# Designing an Antibody Fv Against Cytochrome c

The target is cytochrome c from Bacteroidota, possibly a single domain of it: MISACQKNESTTKTPFTNAAVKSIFDSKCASCHAASGSSSGEWFYDPTDYNTSIKNSIHDIYETVYVKKSMPQGTSLSASDLQAFKSWYDAGYPSN

The starting Fv, with heavy (HC) and light (LC) chains each numbered sequentially: VH: QVQLVQSGAEVKKPGASVKVSCKASGYGFSYGSNHWVRQAPGQGLEWIGKIDLRNLTTHFNQKFEDRATLTVDRSTSTVYMELSSLRSEDTAVYYCAKTPFGRMRYWGQGTTVTVSS VL: DIQMTQSPSSLSASVGDRVTITCRTSGNIGNGTAWYQQKPGKAPKLLIYNNYPSEDAVPSRFSGSGSGTDYTLTISSLQPEDFATYYCQHYASPGRTFGGGTKVEIK

Computed backbone of the complex, before any changes:
Amino acid sequence: MISACQKNESTTKTPFTNAAVKSIFDSKCASCHAASGSSSGEWFYDPTDYNTSIKNSIHDIYETVYVKKSMPQGTSLSASDLQAFKSWYDAGYPSN
Amino acid sequence: QVQLVQSGAEVKKPGASVKVSCKASGYGFSYGSNHWVRQAPGQGLEWIGKIDLRNLTTHFNQKFEDRATLTVDRSTSTVYMELSSLRSEDTAVYYCAKTPFGRMRYWGQGTTVTVSS
Amino acid sequence: DIQMTQSPSSLSASVGDRVTITCRTSGNIGNGTAWYQQKPGKAPKLLIYNNYPSEDAVPSRFSGSGSGTDYTLTISSLQPEDFATYYCQHYASPGRTFGGGTKVEIK
């Protein structure tokens, strides 16, 4: 069935694996925003679906983390983590 | 991808209540907010309210505060909007929408509610 | 309460024209402004958020700009498929007030 290979739906996911920033997301965002998190935030961190979780919200993520520095609540990114985050964002926020 | 599927059209008499369902699939149902927006015939979009899906906190447009109720059935990934004391001016298409960051990225197909005697 | 004043309420333009739609908020609530496109009989579609396209498939002719209290949606070269009503919305405050809408018609 040739048609069965033409999926334009959410069944194809790109994982978020970028070596420069993945650990920042895992250590600073996941405790509140991932499936096991308890935060009342309106953003869900799911590194198995880069497009839905990261890319579709990236400019609001950048606004809160780098520009306003209002996230993460209760902790801060180090200067080197902020530099890595900004460099990644400026490079087009690649998934890998 | 997130999909939102709403229950079918309703015809109600003034004074009755209506309960519209919105079933979500995909993106972490328990996170973010579910919003309800309506559009009367030929009119603009009117925000009704929202429910935060993690802590079930609600916020309403003051216009609907005393008539609207939002509830969640987590086992079916479904949010319900109930509007009571219906009037003819409540005739509208009712949409559910789901956010990240408060913007309404994902929309249901809409549910037409007609209130007539 | 933050009010959104959207203008114009309607406009007519020719294919290829540059179209500008504006929204003004009653107070400065940050840059949390979204723009939606709605075609007859369809749900609204998120087009622009925080002045960026909502997804890669959004045609490059659509752009958002502005900050503070004044925001603009621009269609740089209007196409036949752009007939729709456009709504602005702020999403940085508790209220999710929409602008009144701008109906775009081809003359």
């Amino acid at each position: 069935m040739i048609s069965a290979c033409q999926k334009n739906e959410s069944t194809t996911k790109t994982p978020f694996t970028n070596a420069a920033v993945k650990s920042i997301f895992d250590s600073k965002c996941a405790s509140c925003h991932a499936a096991s998190g308890s935060s009342s935030g309106e953003w869900f961190y799911d590194p198995t679906d880069y497009n839905t979780s990261i890319k579709n919200s990236i400019h609001d993520i950048y606004e809160t983390v780098y520009v306003k520095k209002s996230m993460p609540q209760g902790t801060s990114l180090s200067a080197s983590d902020l530099q890595a985050f900004k460099s990644w964002y400026d490079a087009g926020y690649p998934s890998n | 991808q997130v999909q939102l599927v709403q229950s079918g059209a309703e015809v109600k008499k003034p004074g009755a209540s209506v309960k519209v369902s919105c079933k979500a699939s995909g993106y972490g149902f328990s996170y973010g907010s579910n919003h309800w927006v309506r559009q009367a015939p030929g009119q603009g979009l009117e925000w009704i309210g929202k429910i935060d899906l993690r802590n079930l906190t609600t916020h309403f447009n003051q216009k609907f505060e005393d008539r609207a109720t939002l509830t969640v059935d987590r086992s079916t990934s479904t949010v319900y909007m109930e509007l009571s004391s219906l009037r003819s001016e409540d005739t509208a298409v009712y949409y559910c929408a789901k956010t990240p960051f408060g913007r309404m990225r994902y929309w249901g197909q809409g549910t037409t509610v007609t209130v007539s005697s | 309460d933050i009010q959104m004043t959207q203008s114009p309420s309607s406009l007519s333009a020719s294919v290829g024209d540059r179209v500008t739609i504006t929204c003004r908020t009653s107070g400065n609530i940050g840059n949390g402004t979204a723009w939606y496109q709605q075609k007859p009989g369809k749900a609204p579609k998120l087009l622009i958020y925080n002045n960026y396209p909502s997804e890669d498939a959004v045609p490059s002719r659509f752009s958002g700009s502005g900050s503070g209290t004044d925001y603009t949606l621009t269609i740089s070269s209007l196409q036949p498929e752009d007939f729709a009503t456009y709504y602005c919305q702020h999403y940085a405050s508790p209220g999710r007030t929409f602008g009144g809408g701008t109906k775009v018609e081809i003359k």

None of these binders has been made or tested; all structures and effects on binding are predictions.

## 1. LC Asp56Gly and LC Arg96His

Together, LC Asp56Gly and LC Arg96His are predicted to leave binding about the same. Glycine gives up a salt bridge to target Lys55, and position 96 makes no steady contact either way. LC Glu55 now packs against Lys55, perhaps compensating. The starting design remains the baseline.

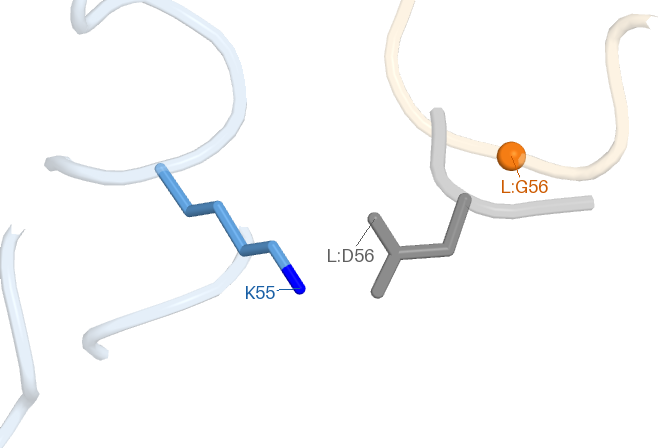
LC Asp56Gly beside target Lys55, with the old side chain gray, the new one orange and the target blue. Only one of the repeated predictions is pictured each time, with dashes for its possible hydrogen bonds; only those that persist from model to model count as bonds in the text.

## 2. HC Phe101Tyr

HC Phe101Tyr comes out roughly level in the prediction. In CDR-H3, Phe101 packs against target Trp43, Ser57, Asp60 and Ile61 and shares a backbone hydrogen bond with Glu42. The variant's pose is uncertain, so the added hydroxyl's role is unknown. Phenylalanine stays.

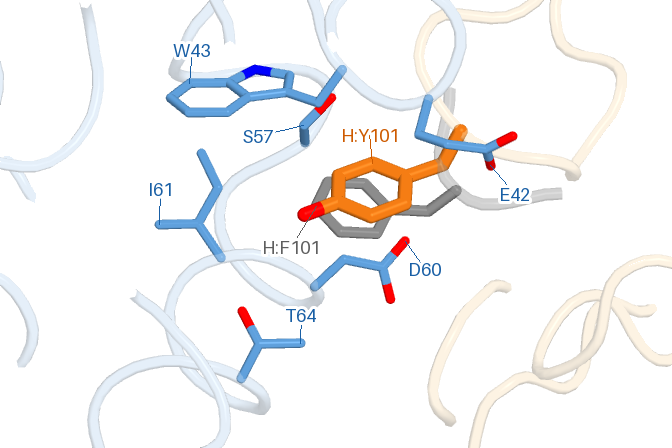
HC Phe101Tyr with target Glu42, Trp43, Ser57, Asp60 and Ile61.

## 3. LC Asn50Asp

LC Asn50Asp is predicted to weaken binding. Asn50, in CDR-L2, hydrogen-bonds to target Asp60. The variant cannot be placed reliably, but exchanging an amide for a carboxylate probably sets two negative charges against each other. The change is dropped.

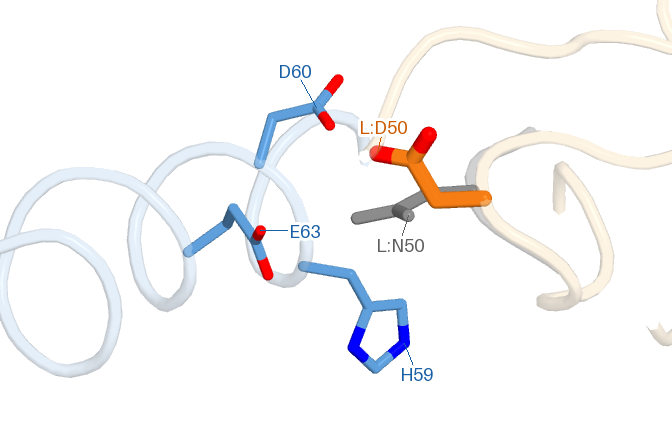
LC Asn50Asp, overlaid on the baseline pose, with target His59, Asp60 and Glu63.

## 4. HC Tyr27Phe

Predicted binding holds steady with HC Tyr27Phe. This CDR-H1 ring still packs against target Phe44 and Thr52 but loses its hydrogen bond to the Phe44 backbone, suggesting that the hydroxyl contributes little. The baseline keeps tyrosine.

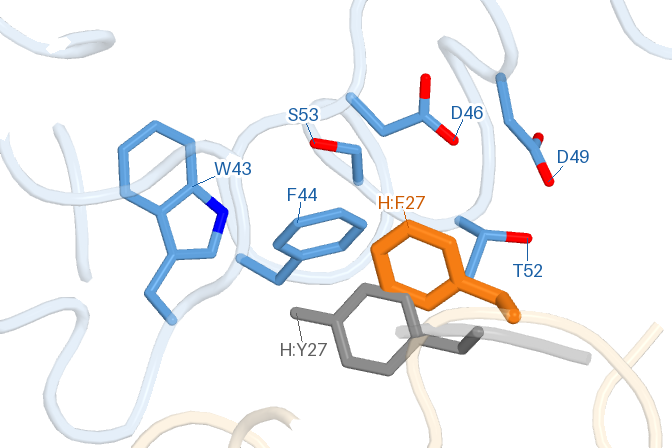
HC Tyr27Phe near target Phe44, Asp46 and Thr52.

## 5. HC Gly28Asp

HC Gly28Asp makes no appreciable difference in the prediction. Glycine only grazes target Phe44, and aspartate finds no lasting partner, as fits a position at the interface's edge. The change is not kept.

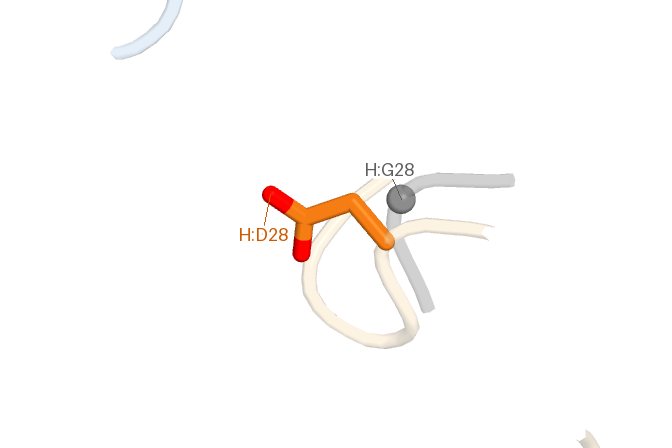
HC Gly28Asp, with the baseline overlaid on the new pose and no target residue near enough to draw.

## 6. HC Arg103Ile and LC Asn50Asp

The variant combining HC Arg103Ile and LC Asn50Asp is predicted to bind worse. In CDR-H3, Arg103 forms a salt bridge with target Asp60 and hydrogen-bonds to Ser57 and the Asn56 backbone, none of which an isoleucine side chain can do. However, the pose is unresolved and Asn50Asp is unfavorable alone, so isoleucine's share is unclear. Both are discarded.

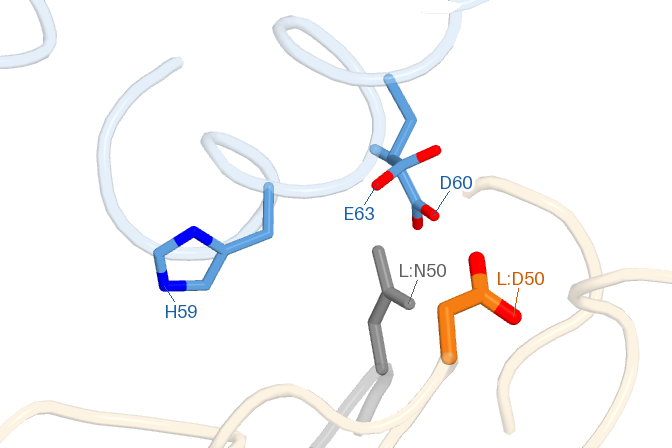
LC Asn50Asp with target His59, Asp60 and Glu63.

## 7. LC Tyr52Lys

LC Tyr52Lys comes out behind in the prediction. The CDR-L2 tyrosine rests against target His59. No dependable pose emerges for the variant, but a flexible, charged chain may be a poor substitute for a flat ring there. Tyrosine stays.

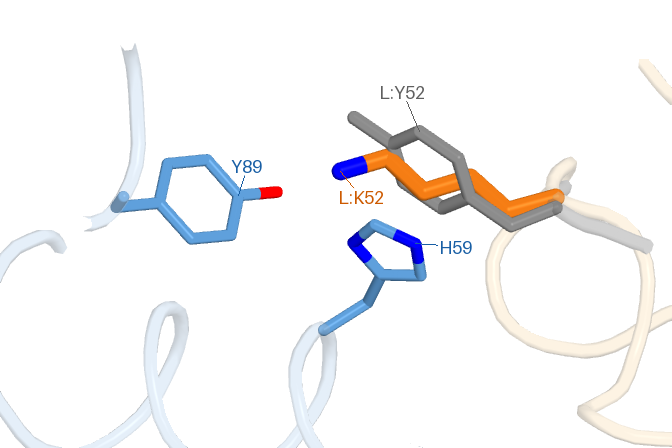
LC Tyr52Lys, overlaid on the baseline pose, with target His59 and Tyr89.

## 8. HC Gly32Leu and HC Arg105Tyr

HC Gly32Leu with HC Arg105Tyr is predicted to boost binding. Glycine merely brushes target Gly41 and Glu42, whereas leucine extends from CDR-H1 to pack against Trp43, plausibly burying hydrophobic surface. In CDR-H3, Tyr105 preserves the packing against target Asn56 and hydrogen-bonds to its side chain instead of its backbone.

Elsewhere, HC Ser33 gains a backbone hydrogen bond with target Gly41, HC Arg54 bonds to the Ala35 backbone, and HC Tyr31 packs against Ser40. Neither change can be credited alone, and both enter the new baseline.

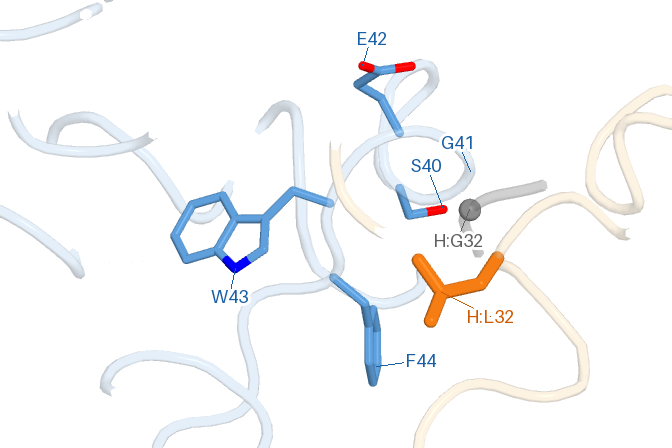
HC Gly32Leu with target Gly41, Glu42, Trp43 and Phe44.

## 9. HC Arg54His and LC Pro53Ser

Pairing HC Arg54His with LC Pro53Ser is predicted to diminish binding sharply. Arg54, in CDR-H2, hydrogen-bonds to the target backbone at Ala35, Ser36 and Gly37, while Pro53 hardly reaches His59. Histidine may fit that target loop poorly, or losing proline may loosen CDR-L2; without a reliable pose, the cause stays open. Neither is kept.

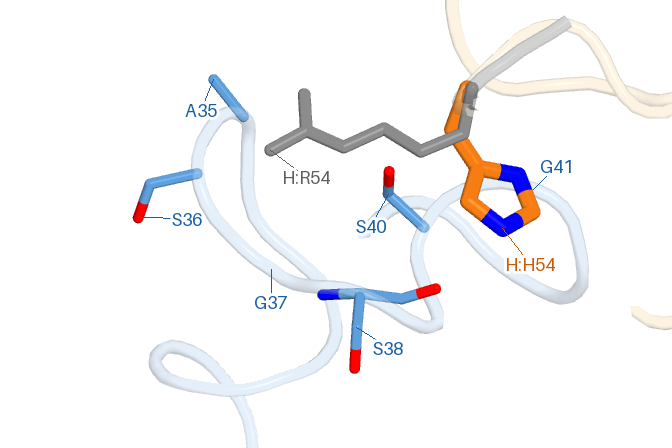
HC Arg54His, overlaid on the baseline pose, with target Ala35, Ser36 and Gly37.

## 10. HC Ser33Gly and LC Tyr52Arg

With HC Ser33Gly and LC Tyr52Arg, the design is predicted to bind worse. Glycine retains the backbone bond to target Gly41. Arginine still packs against His59 and adds packing and a hydrogen bond with Tyr89. These contacts do not explain the decline, though it echoes the earlier replacement of this ring by lysine. The baseline stands.

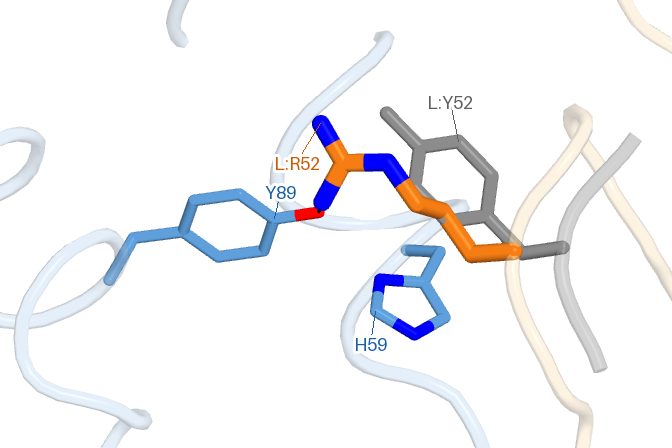
LC Tyr52Arg with target His59 and Tyr89.

## 11. HC Arg103Gln and LC Tyr91Asp

HC Arg103Gln plus LC Tyr91Asp falls far behind in the prediction. Both original residues engage target Asp60, arginine through a salt bridge and the CDR-L3 tyrosine through a hydrogen bond. The new pose is uncertain, but removing a positive charge while adding a negative one probably disfavors this acidic site. Both changes are dropped.

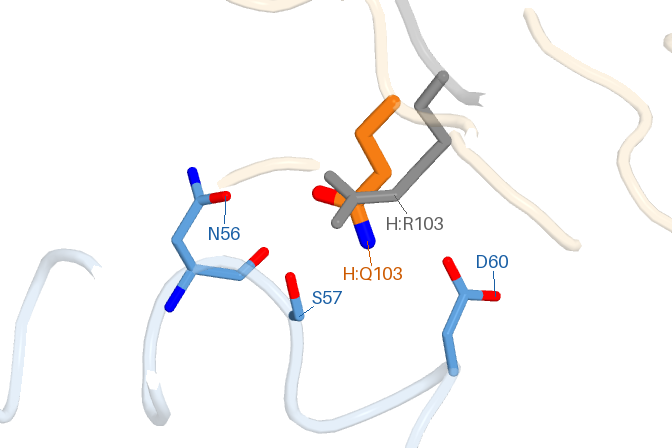
HC Arg103Gln, overlaid on the baseline pose, with target Asn56, Ser57 and Asp60.

## 12. HC Ser33Asn and HC Arg54Asn

HC Ser33Asn and HC Arg54Asn together are predicted to strengthen binding. Asn33 keeps the backbone pairing with target Gly41, packs against it, and adds hydrogen bonds to its backbone and to Glu42. Asn54 trades arginine's bonds along Ala35 to Gly37 for a bond to Ser40.

Compact amides, which both donate and accept hydrogen bonds, seem to suit this glycine- and serine-rich stretch, though their separate contributions are unknown. This variant becomes the baseline.

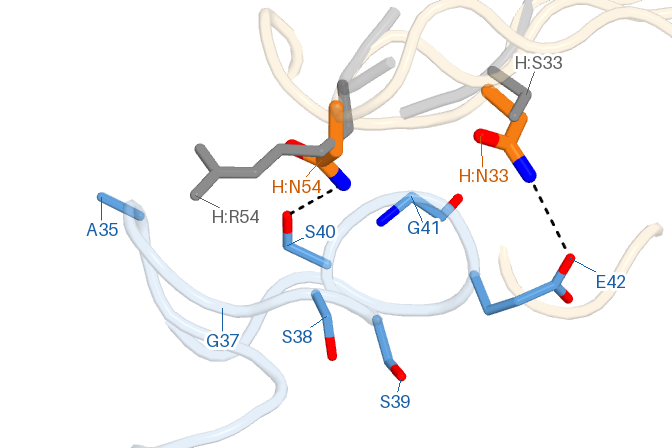
HC Arg54Asn and HC Ser33Asn with target Ala35, Gly37, Ser40, Gly41 and Glu42.

## 13. HC Leu32Tyr and HC Tyr105Ile

The combination of HC Leu32Tyr and HC Tyr105Ile is predicted to weaken binding greatly. Like leucine, Tyr32 packs against target Trp43 and Phe44, and it adds a bond to the Thr52 backbone. Ile105, however, loses the hydrogen bond and nearly all contact with Asn56, and HC Asn33 loses a bond to Gly41. The gap at Asn56 is a plausible cause, although the bulkier Tyr32 could also disturb its neighbor. Neither is adopted.

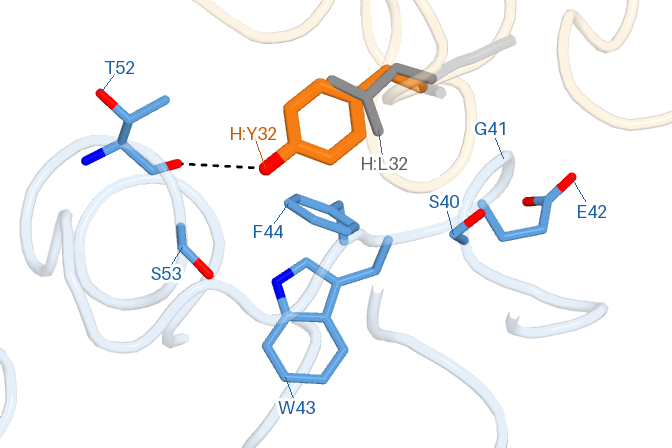
HC Leu32Tyr with target Trp43, Phe44 and Thr52.

## 14. HC Arg103Lys

HC Arg103Lys comes out ahead in the prediction. Lysine preserves the salt bridge to target Asp60 and the hydrogen bond to Ser57, while its packing shifts from Ser57 to Asp60. The bond to the Asn56 backbone disappears, but HC Tyr106 gains one to Asn56. A slimmer positive group may fit this crowded site better. Lysine joins the baseline.

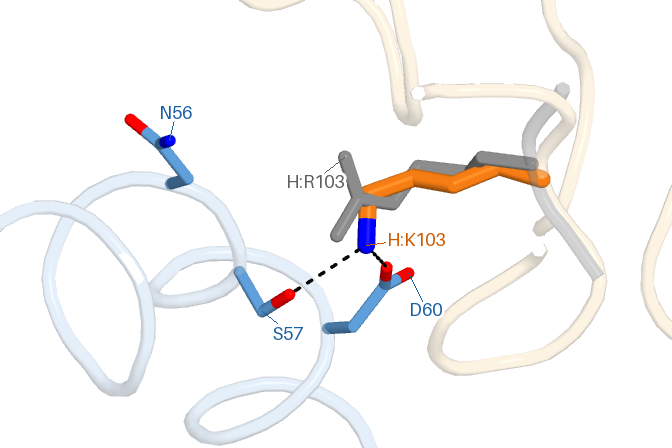
HC Arg103Lys with target Asn56, Ser57 and Asp60.

## 15. HC Tyr105Ile and LC Tyr49Asn

A variant carrying HC Tyr105Ile and LC Tyr49Asn is predicted to bind much worse. Tyr49, a framework residue, lies along the target helix and hydrogen-bonds to the backbone of Asn56, Ile58 and His59; the shorter asparagine only skims Asp60. Ile105 again scarcely meets Asn56, and LC Tyr91 stops packing against Asp60. Removing both rings probably leaves the helix poorly covered, and both tyrosines stay.

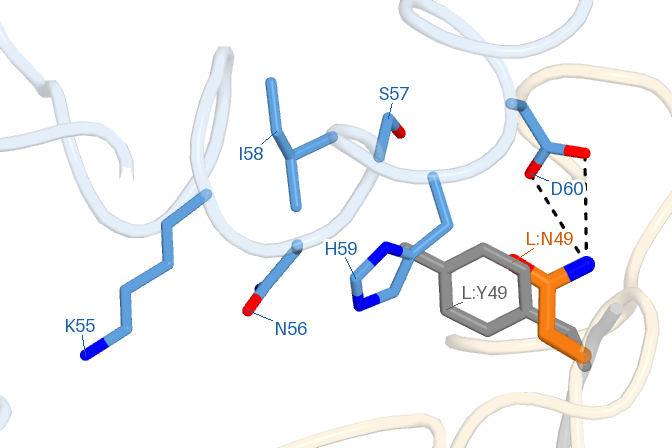
LC Tyr49Asn with target Asn56, Ser57, Ile58, His59 and Asp60.

## 16. HC Asn33Asp and LC Tyr52Lys

Introducing HC Asn33Asp with LC Tyr52Lys is predicted to diminish binding severely. No trustworthy pose is available, but aspartate lacks the amide donor for target Gly41 and may repel Glu42. Lysine removes the ring against His59, a change already unfavorable alone. The baseline is unchanged.

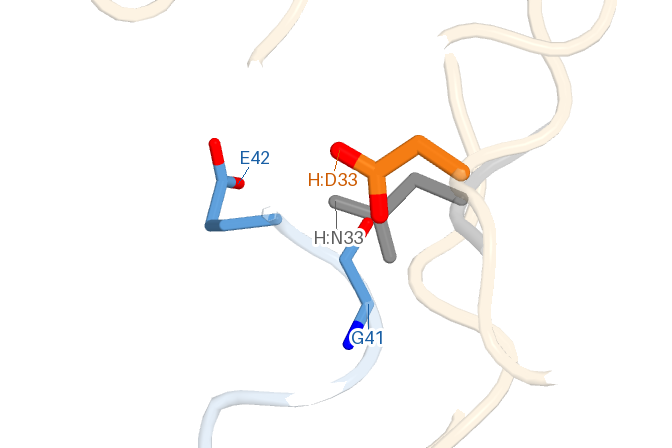
HC Asn33Asp, overlaid on the baseline pose, with target Gly41 and Glu42.

## 17. HC Asn33Thr and HC Pro100Asp

HC Asn33Thr with HC Pro100Asp comes out behind in the prediction. Threonine keeps the bonds to target Gly41 but loses the packing there and the bond to Glu42. Unlike the loosely contacting proline, Asp100 hydrogen-bonds to Ser57, while HC Lys103 loses its own Ser57 bond and its packing against Asp60. HC Tyr105 switches its bond to the Asn56 backbone. One new bond apparently cannot offset these disturbances, and neither change is kept.

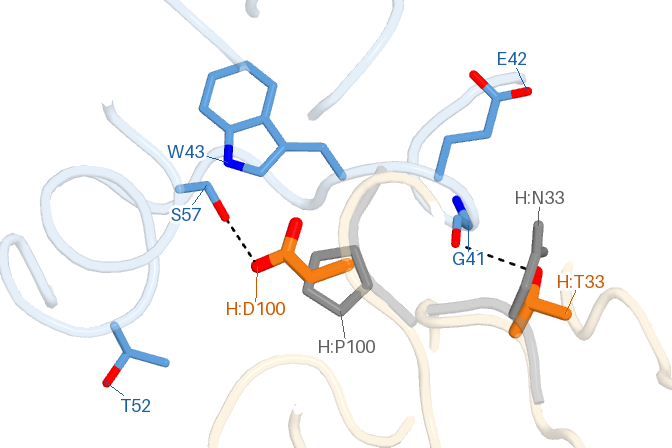
HC Asn33Thr and HC Pro100Asp with target Gly41, Glu42 and Ser57.

## 18. HC Phe101Trp

HC Phe101Trp is predicted to weaken binding substantially. Tryptophan contacts the same target residues as phenylalanine, but its neighbors suffer: HC Lys103 loses its Ser57 bond and Asp60 packing, and HC Tyr105 its Asn56 bond. The larger ring probably displaces CDR-H3, so phenylalanine is retained.

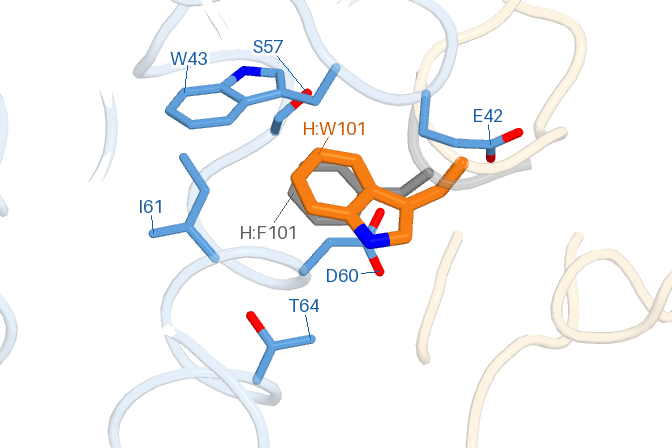
HC Phe101Trp with target Glu42, Trp43, Ser57, Asp60 and Ile61.

## What the target wants

The best design is variant 14, which carries HC Gly32Leu, Ser33Asn, Arg54Asn, Arg103Lys and Arg105Tyr. It is predicted to bind far better than the start, with a confidently modelled interface.

Its sequences: VH: QVQLVQSGAEVKKPGASVKVSCKASGYGFSYLNNHWVRQAPGQGLEWIGKIDLNNLTTHFNQKFEDRATLTVDRSTSTVYMELSSLRSEDTAVYYCAKTPFGKMYYWGQGTTVTVSS VL: DIQMTQSPSSLSASVGDRVTITCRTSGNIGNGTAWYQQKPGKAPKLLIYNNYPSEDAVPSRFSGSGSGTDYTLTISSLQPEDFATYYCQHYASPGRTFGGGTKVEIK

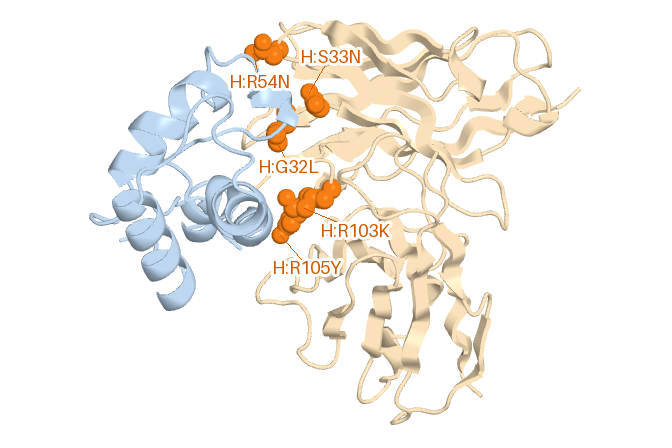
The final complex, with the target pale blue, the binder pale orange and side chains that differ from the start as orange spheres.

Around target Asp60, the predictions favor a positive charge at HC 103, lysine over arginine, supported by neutral hydrogen-bond donors at LC Asn50 and LC Tyr91. Along the same helix they favor tyrosines: HC 105 at Asn56, LC 49 from Asn56 to Asp60, and LC 52 at His59.

Near target Trp43, they favor moderately sized hydrophobic groups, leucine at HC 32 and phenylalanine at HC 101, where tyrosine comes out level. For the stretch from target Gly37 to Glu42, they favor asparagines at HC 33 and HC 54. Several of these preferences rest on paired changes, leaving individual contributions uncertain.

The predictions argue against acidic side chains facing target Asp60 or Glu42, lysine or arginine at LC 52, smaller replacements for the helix-facing tyrosines, and tryptophan at HC 101. They favor new contacts that leave the neighboring ones intact.